Tuning a minibinder against MoeD

A phenylalanine on one of MoeD's strands lies between the two binder helices that cover this site. It belongs to an aromatic patch bordered by lysines and arginines. MoeD, a bacterial protein, is the target, and the binder has 87 residues. Every structure and binding outcome here is computed, with nothing measured in the lab.

Target: MIEIEVKLFATLVKYRPKESDAFKLPDKTTIAGLLSKLNIPEEETKLIFVNGKKQPMTHEVQHGDRVGIFPPVGGG

Starting binder: DDEEDDEEDLEDAMKTLNLLFHKYLPAAARGDDDDEEEFEALREQIYDAADFIMDMIAYLKKNKDSSSERYEKFYNRADKIRRALKR

At the start, the binder's Phe52 sits among the target's Phe9, Phe49 and Phe70, while acidic binder residues pair with Lys7, Lys46, Lys54 and Arg66. Mutations are always in the binder, and each mutant is built on and compared with the current lead, initially this design.

First comes A13M+T16V, predicted to bind more strongly than the current lead. Both positions in helix 1 already touch the target's Phe70. Met13 now also reaches its Phe49, and Val16 adds its Val73, although the binder's Ala49 loses Phe70. More nonpolar surface plausibly suits this greasy patch. Both mutations are carried forward.

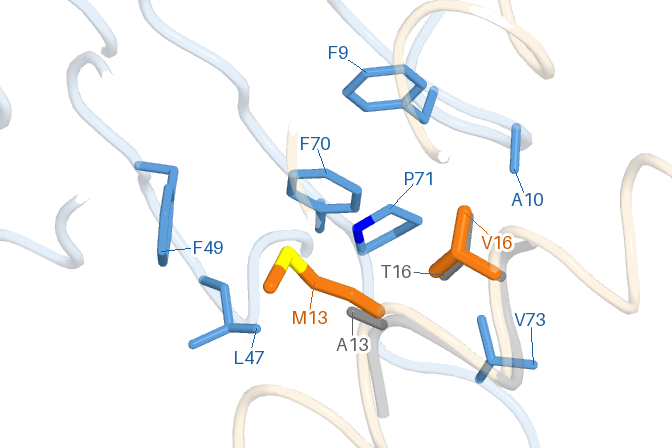
A13M and T16V near the target's Phe49, Phe70 and Val73, with old side chains gray, new ones orange and target residues blue. Throughout, dashed lines are the polar contacts of just the one model drawn; the description keeps to bonds found in a majority of the models.

As far as predicted binding goes, D48Y+Y59M is detrimental. In helix 2, Tyr48 keeps the aspartate's contacts with the target's Lys7 and Phe9 but cannot form its salt bridge to Lys7. Met59 gives up the target's Lys53 and only grazes Asn51 and Gly52. Either loss could be responsible.

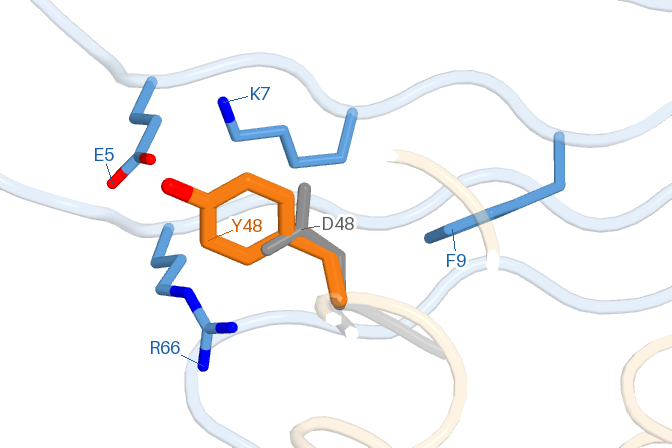
D48Y beside the target's Lys7 and Phe9.

The call for D48Q+D55N is that predicted binding is down. Swapping acids for amides removes the salt bridges to the target's Lys7 and Arg66, respectively. The binder's Asp51 picks up Arg66, apparently without making up the difference. Charge seems to matter along this edge.

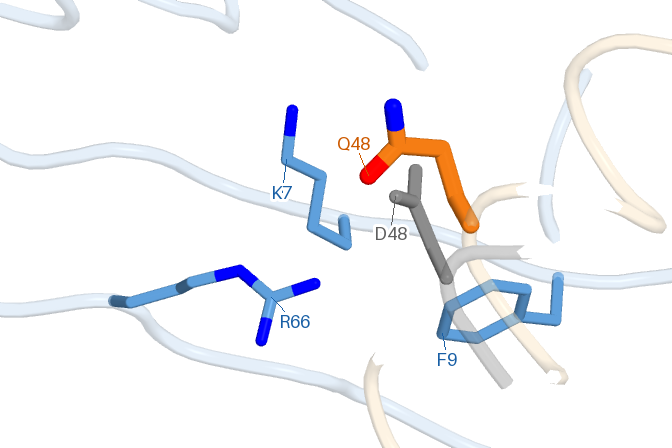
D48Q with the target's Lys7, Phe9 and Arg66.

The D6N+M56W mutant outperforms the current lead in predicted binding. Met56 in helix 2 touches only the target's Phe49, whereas tryptophan also spans Lys53 and Lys54, whose long carbon chains suit a broad ring. The binder's Ala49 regains Phe70. Position 6 has no consistent contact before or after, so Trp56 is the likelier cause, though it is not isolated. Both mutations stay.

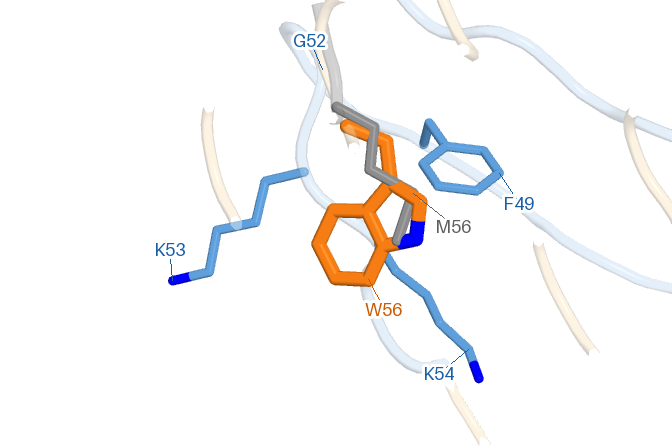
M56W beside the target's Phe49, Lys53 and Lys54.

D12T+F21L is expected to bind about as strongly as the current lead. Position 12 in helix 1 trades a salt bridge with the target's Lys46 for contact with Leu47, perhaps an even exchange. Position 21 stays off the interface. The lead is unchanged.

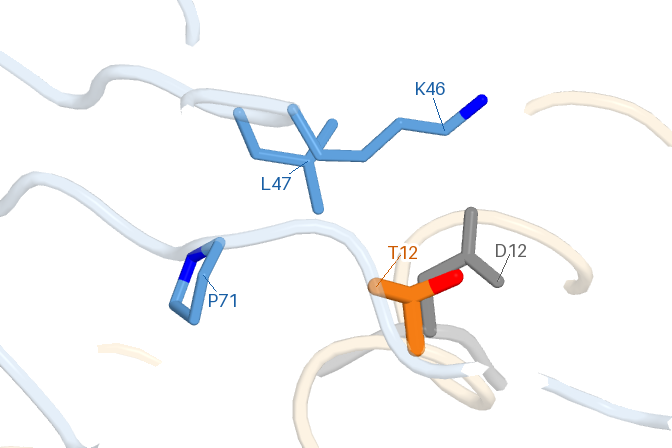
D12T near the target's Lys46 and Leu47.

For modelled binding, A41D+A78V is neutral. Asp41 in helix 2 forms a salt bridge with the target's Arg16 where alanine made no contact, but the binder's Glu44 loses its bridge to Lys7, so the two may cancel. Position 78 in helix 3 stays clear of the target. Neither mutation is kept.

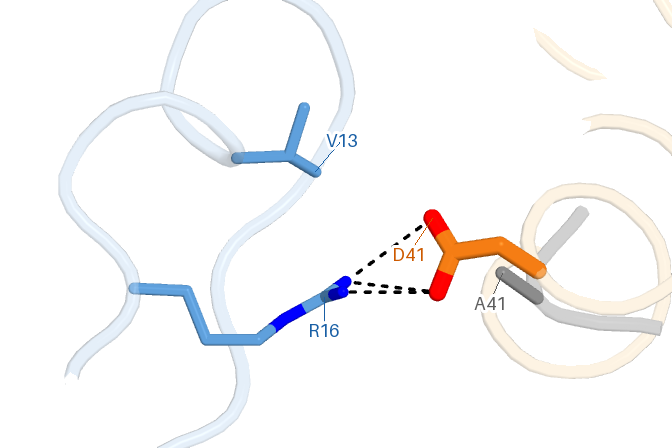
A41D with the target's Val13 and Arg16.

With D12I+A49L, predicted binding is sharply down. No reliable complex emerges, so there are no new contacts to read. Isoleucine cannot pair with the target's Lys46, but threonine gave up that bridge at little apparent cost. I therefore suspect Leu49, which replaces a small alanine in helix 2 lying against the target's Phe9 and Phe70.

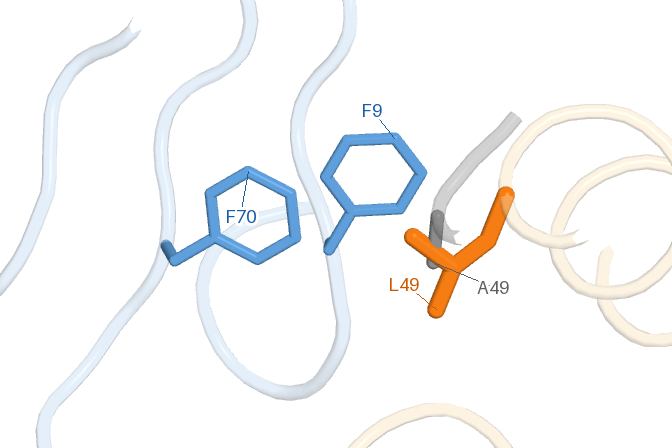
A49L beside the target's Phe9 and Phe70.

Q45M+W56I underperforms the current lead by a wide predicted margin. Met45 in helix 2 still touches the target's Phe9 and Val13 but loses glutamine's hydrogen bond to the backbone of Ala10. Ile56 keeps the target's Phe49 and meets Gly52, but leaves Lys53 and Lys54. The binder's Glu44 and Asp48 also lose contacts around Lys7, so the damage looks widespread.

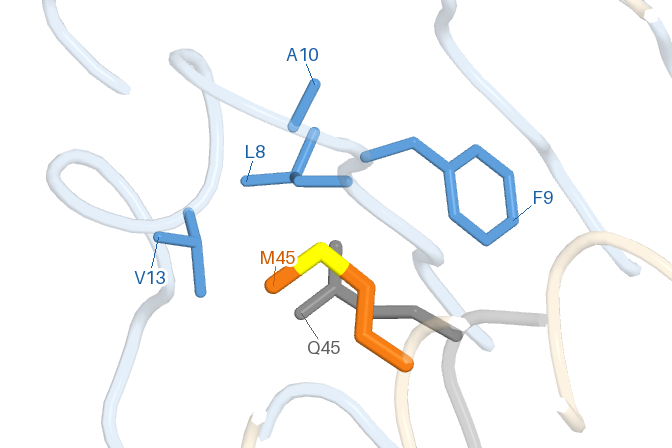
Q45M near the target's Phe9, Ala10 and Val13.

Next is Q45V+A49W, predicted to bind far more weakly than the current lead. Its placement on the target is too uncertain to interpret. Valine cannot supply the side-chain hydrogen bond to the target's Ala10, and tryptophan probably crowds Phe9 and Phe70.

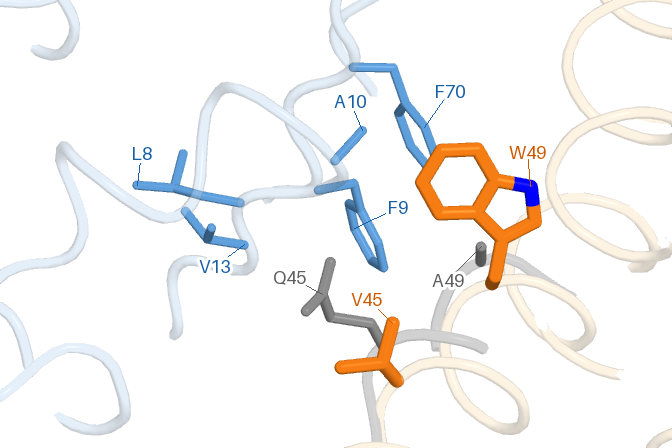
Q45V and A49W with the target's Phe9, Ala10, Val13 and Phe70.

In terms of predicted binding, D9W+M13W is highly detrimental. In helix 1, Trp9 touches the target's Lys46, Leu47 and Lys54, but the aspartate's salt bridge to Lys54 is gone. Trp13 keeps the target's Phe70 and swaps Phe49 for Leu47, while the binder's Val16 loses Pro71. Two bulky rings may shift the helix out of its fit.

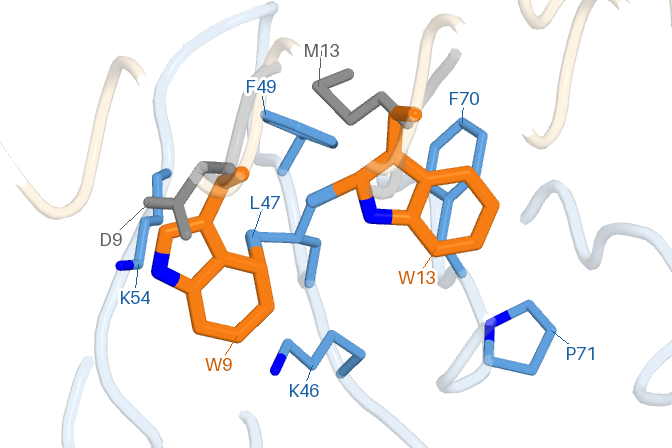
D9W and M13W near the target's Leu47, Phe49, Lys54 and Phe70.

The prediction for Q45Y+A49E is a steep drop in binding, with no dependable arrangement of the two chains. Tyrosine replaces the amide that bonds to the target's Ala10, and glutamate would put a charge against Phe9 and Phe70. Every larger residue tried at binder position 49 has fared badly, though always alongside another mutation.

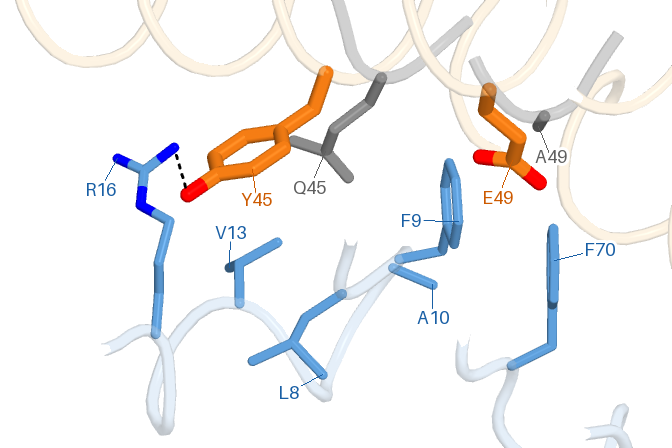
Q45Y and A49E near the target's Phe9, Ala10 and Phe70.

L20F+D48G trails the current lead in modelled binding. Phe20 in helix 1 touches the target's Ala10, just as leucine does. Gly48 only brushes the target's Phe9 and loses the Lys7 salt bridge, as does the binder's Glu44. Glycine can also loosen a helix. That lost bridge is common to all the replacements of Asp48, which suggests it matters.

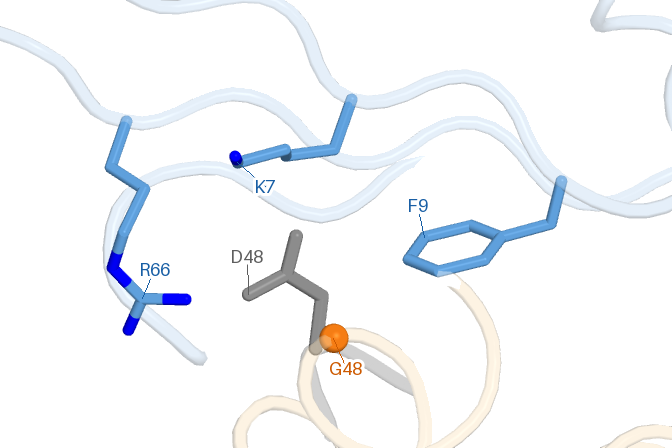
D48G with the target's Lys7, Phe9 and Arg66.

D1S+A41D is predicted to bind more strongly than the current lead. Asp41 again pairs with the target's Arg16, and this time the binder's Glu44 keeps Lys7. Position 1, at the chain's tip, stays away from the target. The added bridge is a plausible cause, but A41D was neutral alongside A78V, so the credit is uncertain. Both mutations are carried forward.

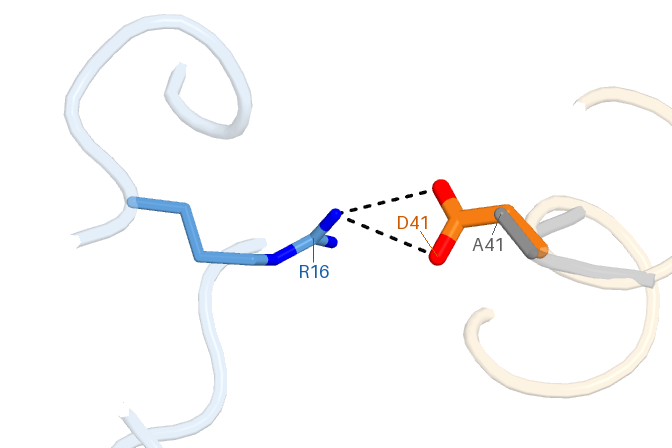
A41D beside the target's Arg16.

For expected binding, K15P+L20F is very harmful. Phe20 still meets the target's Ala10, but Pro15 loses the lysine's contact with Val73. Other helix 1 contacts go too, including the binder's Asp12 with Lys46 and its Val16 with Phe70. Proline lacks the backbone NH a helix needs, so distortion is a likely explanation.

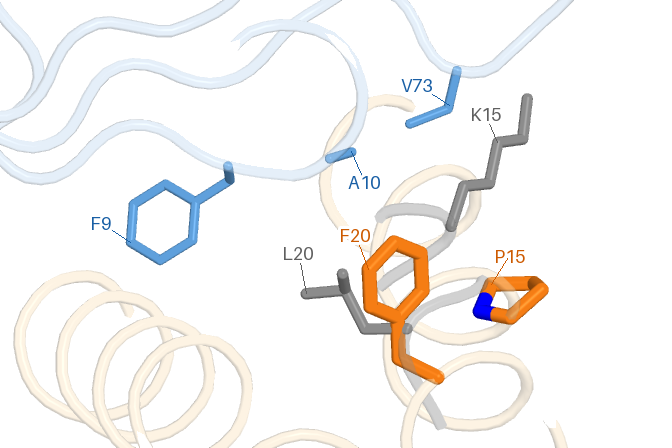
K15P and L20F with the target's Phe9, Ala10 and Val73.

The call for K15R+D51Q is that computed binding is flat. Arginine rests against the target's Val73 as lysine does, both having long stems. Position 51 in helix 2 makes no lasting contact in either this mutant or the current lead, which stays in place.

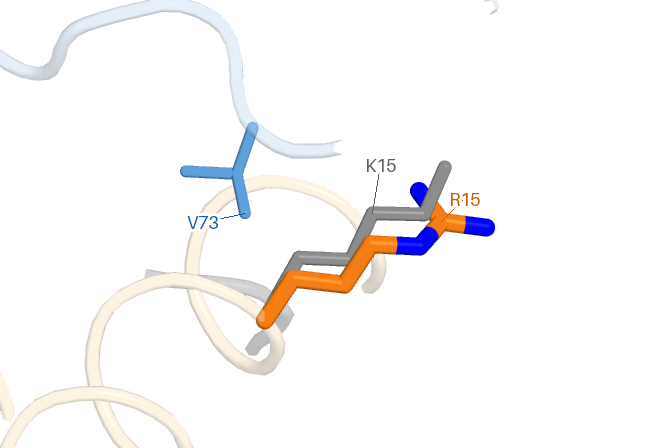
K15R beside the target's Val73.

D12T+K15R parallels the current lead in predicted binding. Thr12 touches the target's Lys46 and Leu47 without the salt bridge, and Arg15 keeps Val73. The binder's Asp9 loses some packing against Lys54. Both substitutions again seem tolerated, and neither is adopted.

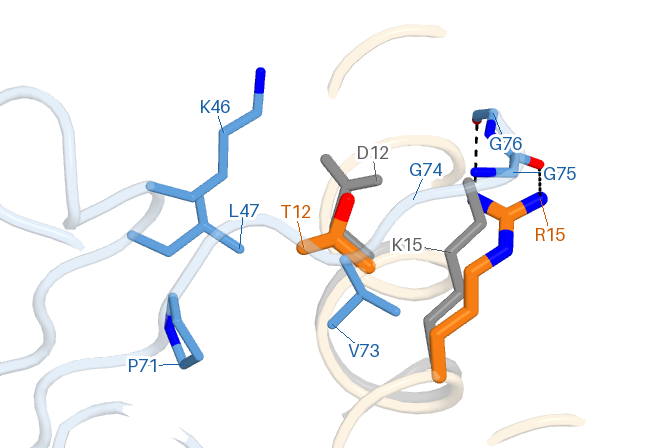
D12T and K15R near the target's Lys46, Leu47 and Val73.

The best design overall carries D1S+D6N+A13M+T16V+A41D+M56W. It has a confidently modelled interface and is predicted to bind far better than the start.

Final binder: SDEEDNEEDLEDMMKVLNLLFHKYLPAAARGDDDDEEEFEDLREQIYDAADFIMDWIAYLKKNKDSSSERYEKFYNRADKIRRALKR

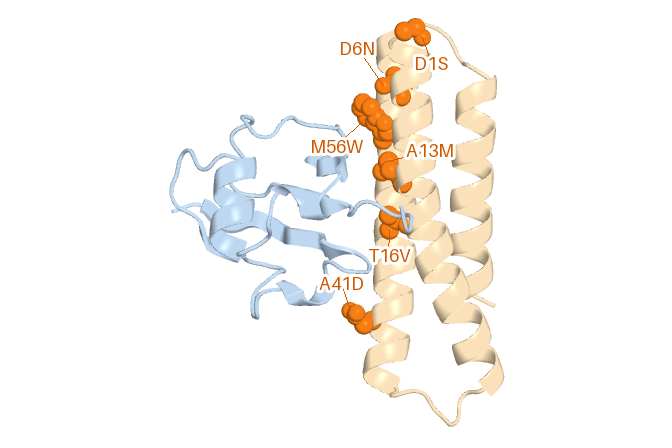
The final complex, with the target pale blue, the binder pale orange and the side chains that differ from the start as orange spheres.

So what does MoeD want? The predictions favor a fitted nonpolar center over its Phe9, Phe49 and Phe70. On the binder, that means Phe52 (never varied), medium-sized Met13 and Val16, a small Ala49, and a broad Trp56 extending to the target's lysines. They also favor keeping the binder's Gln45, which bonds to the target's backbone.

Around that center they favor acids on the binder, with Asp48 and Glu44 facing Lys7, Asp55 facing Arg66, Asp9 facing Lys54 and, more tentatively, Asp41 facing Arg16. Binder positions 12, 15, 21 and 51 tolerate modest swaps. The predictions argue against bulk or charge at 49, tryptophans together at 9 and 13, removing the acid at 48, and proline within helix 1. Since the mutations came in pairs, each single-position preference remains an inference.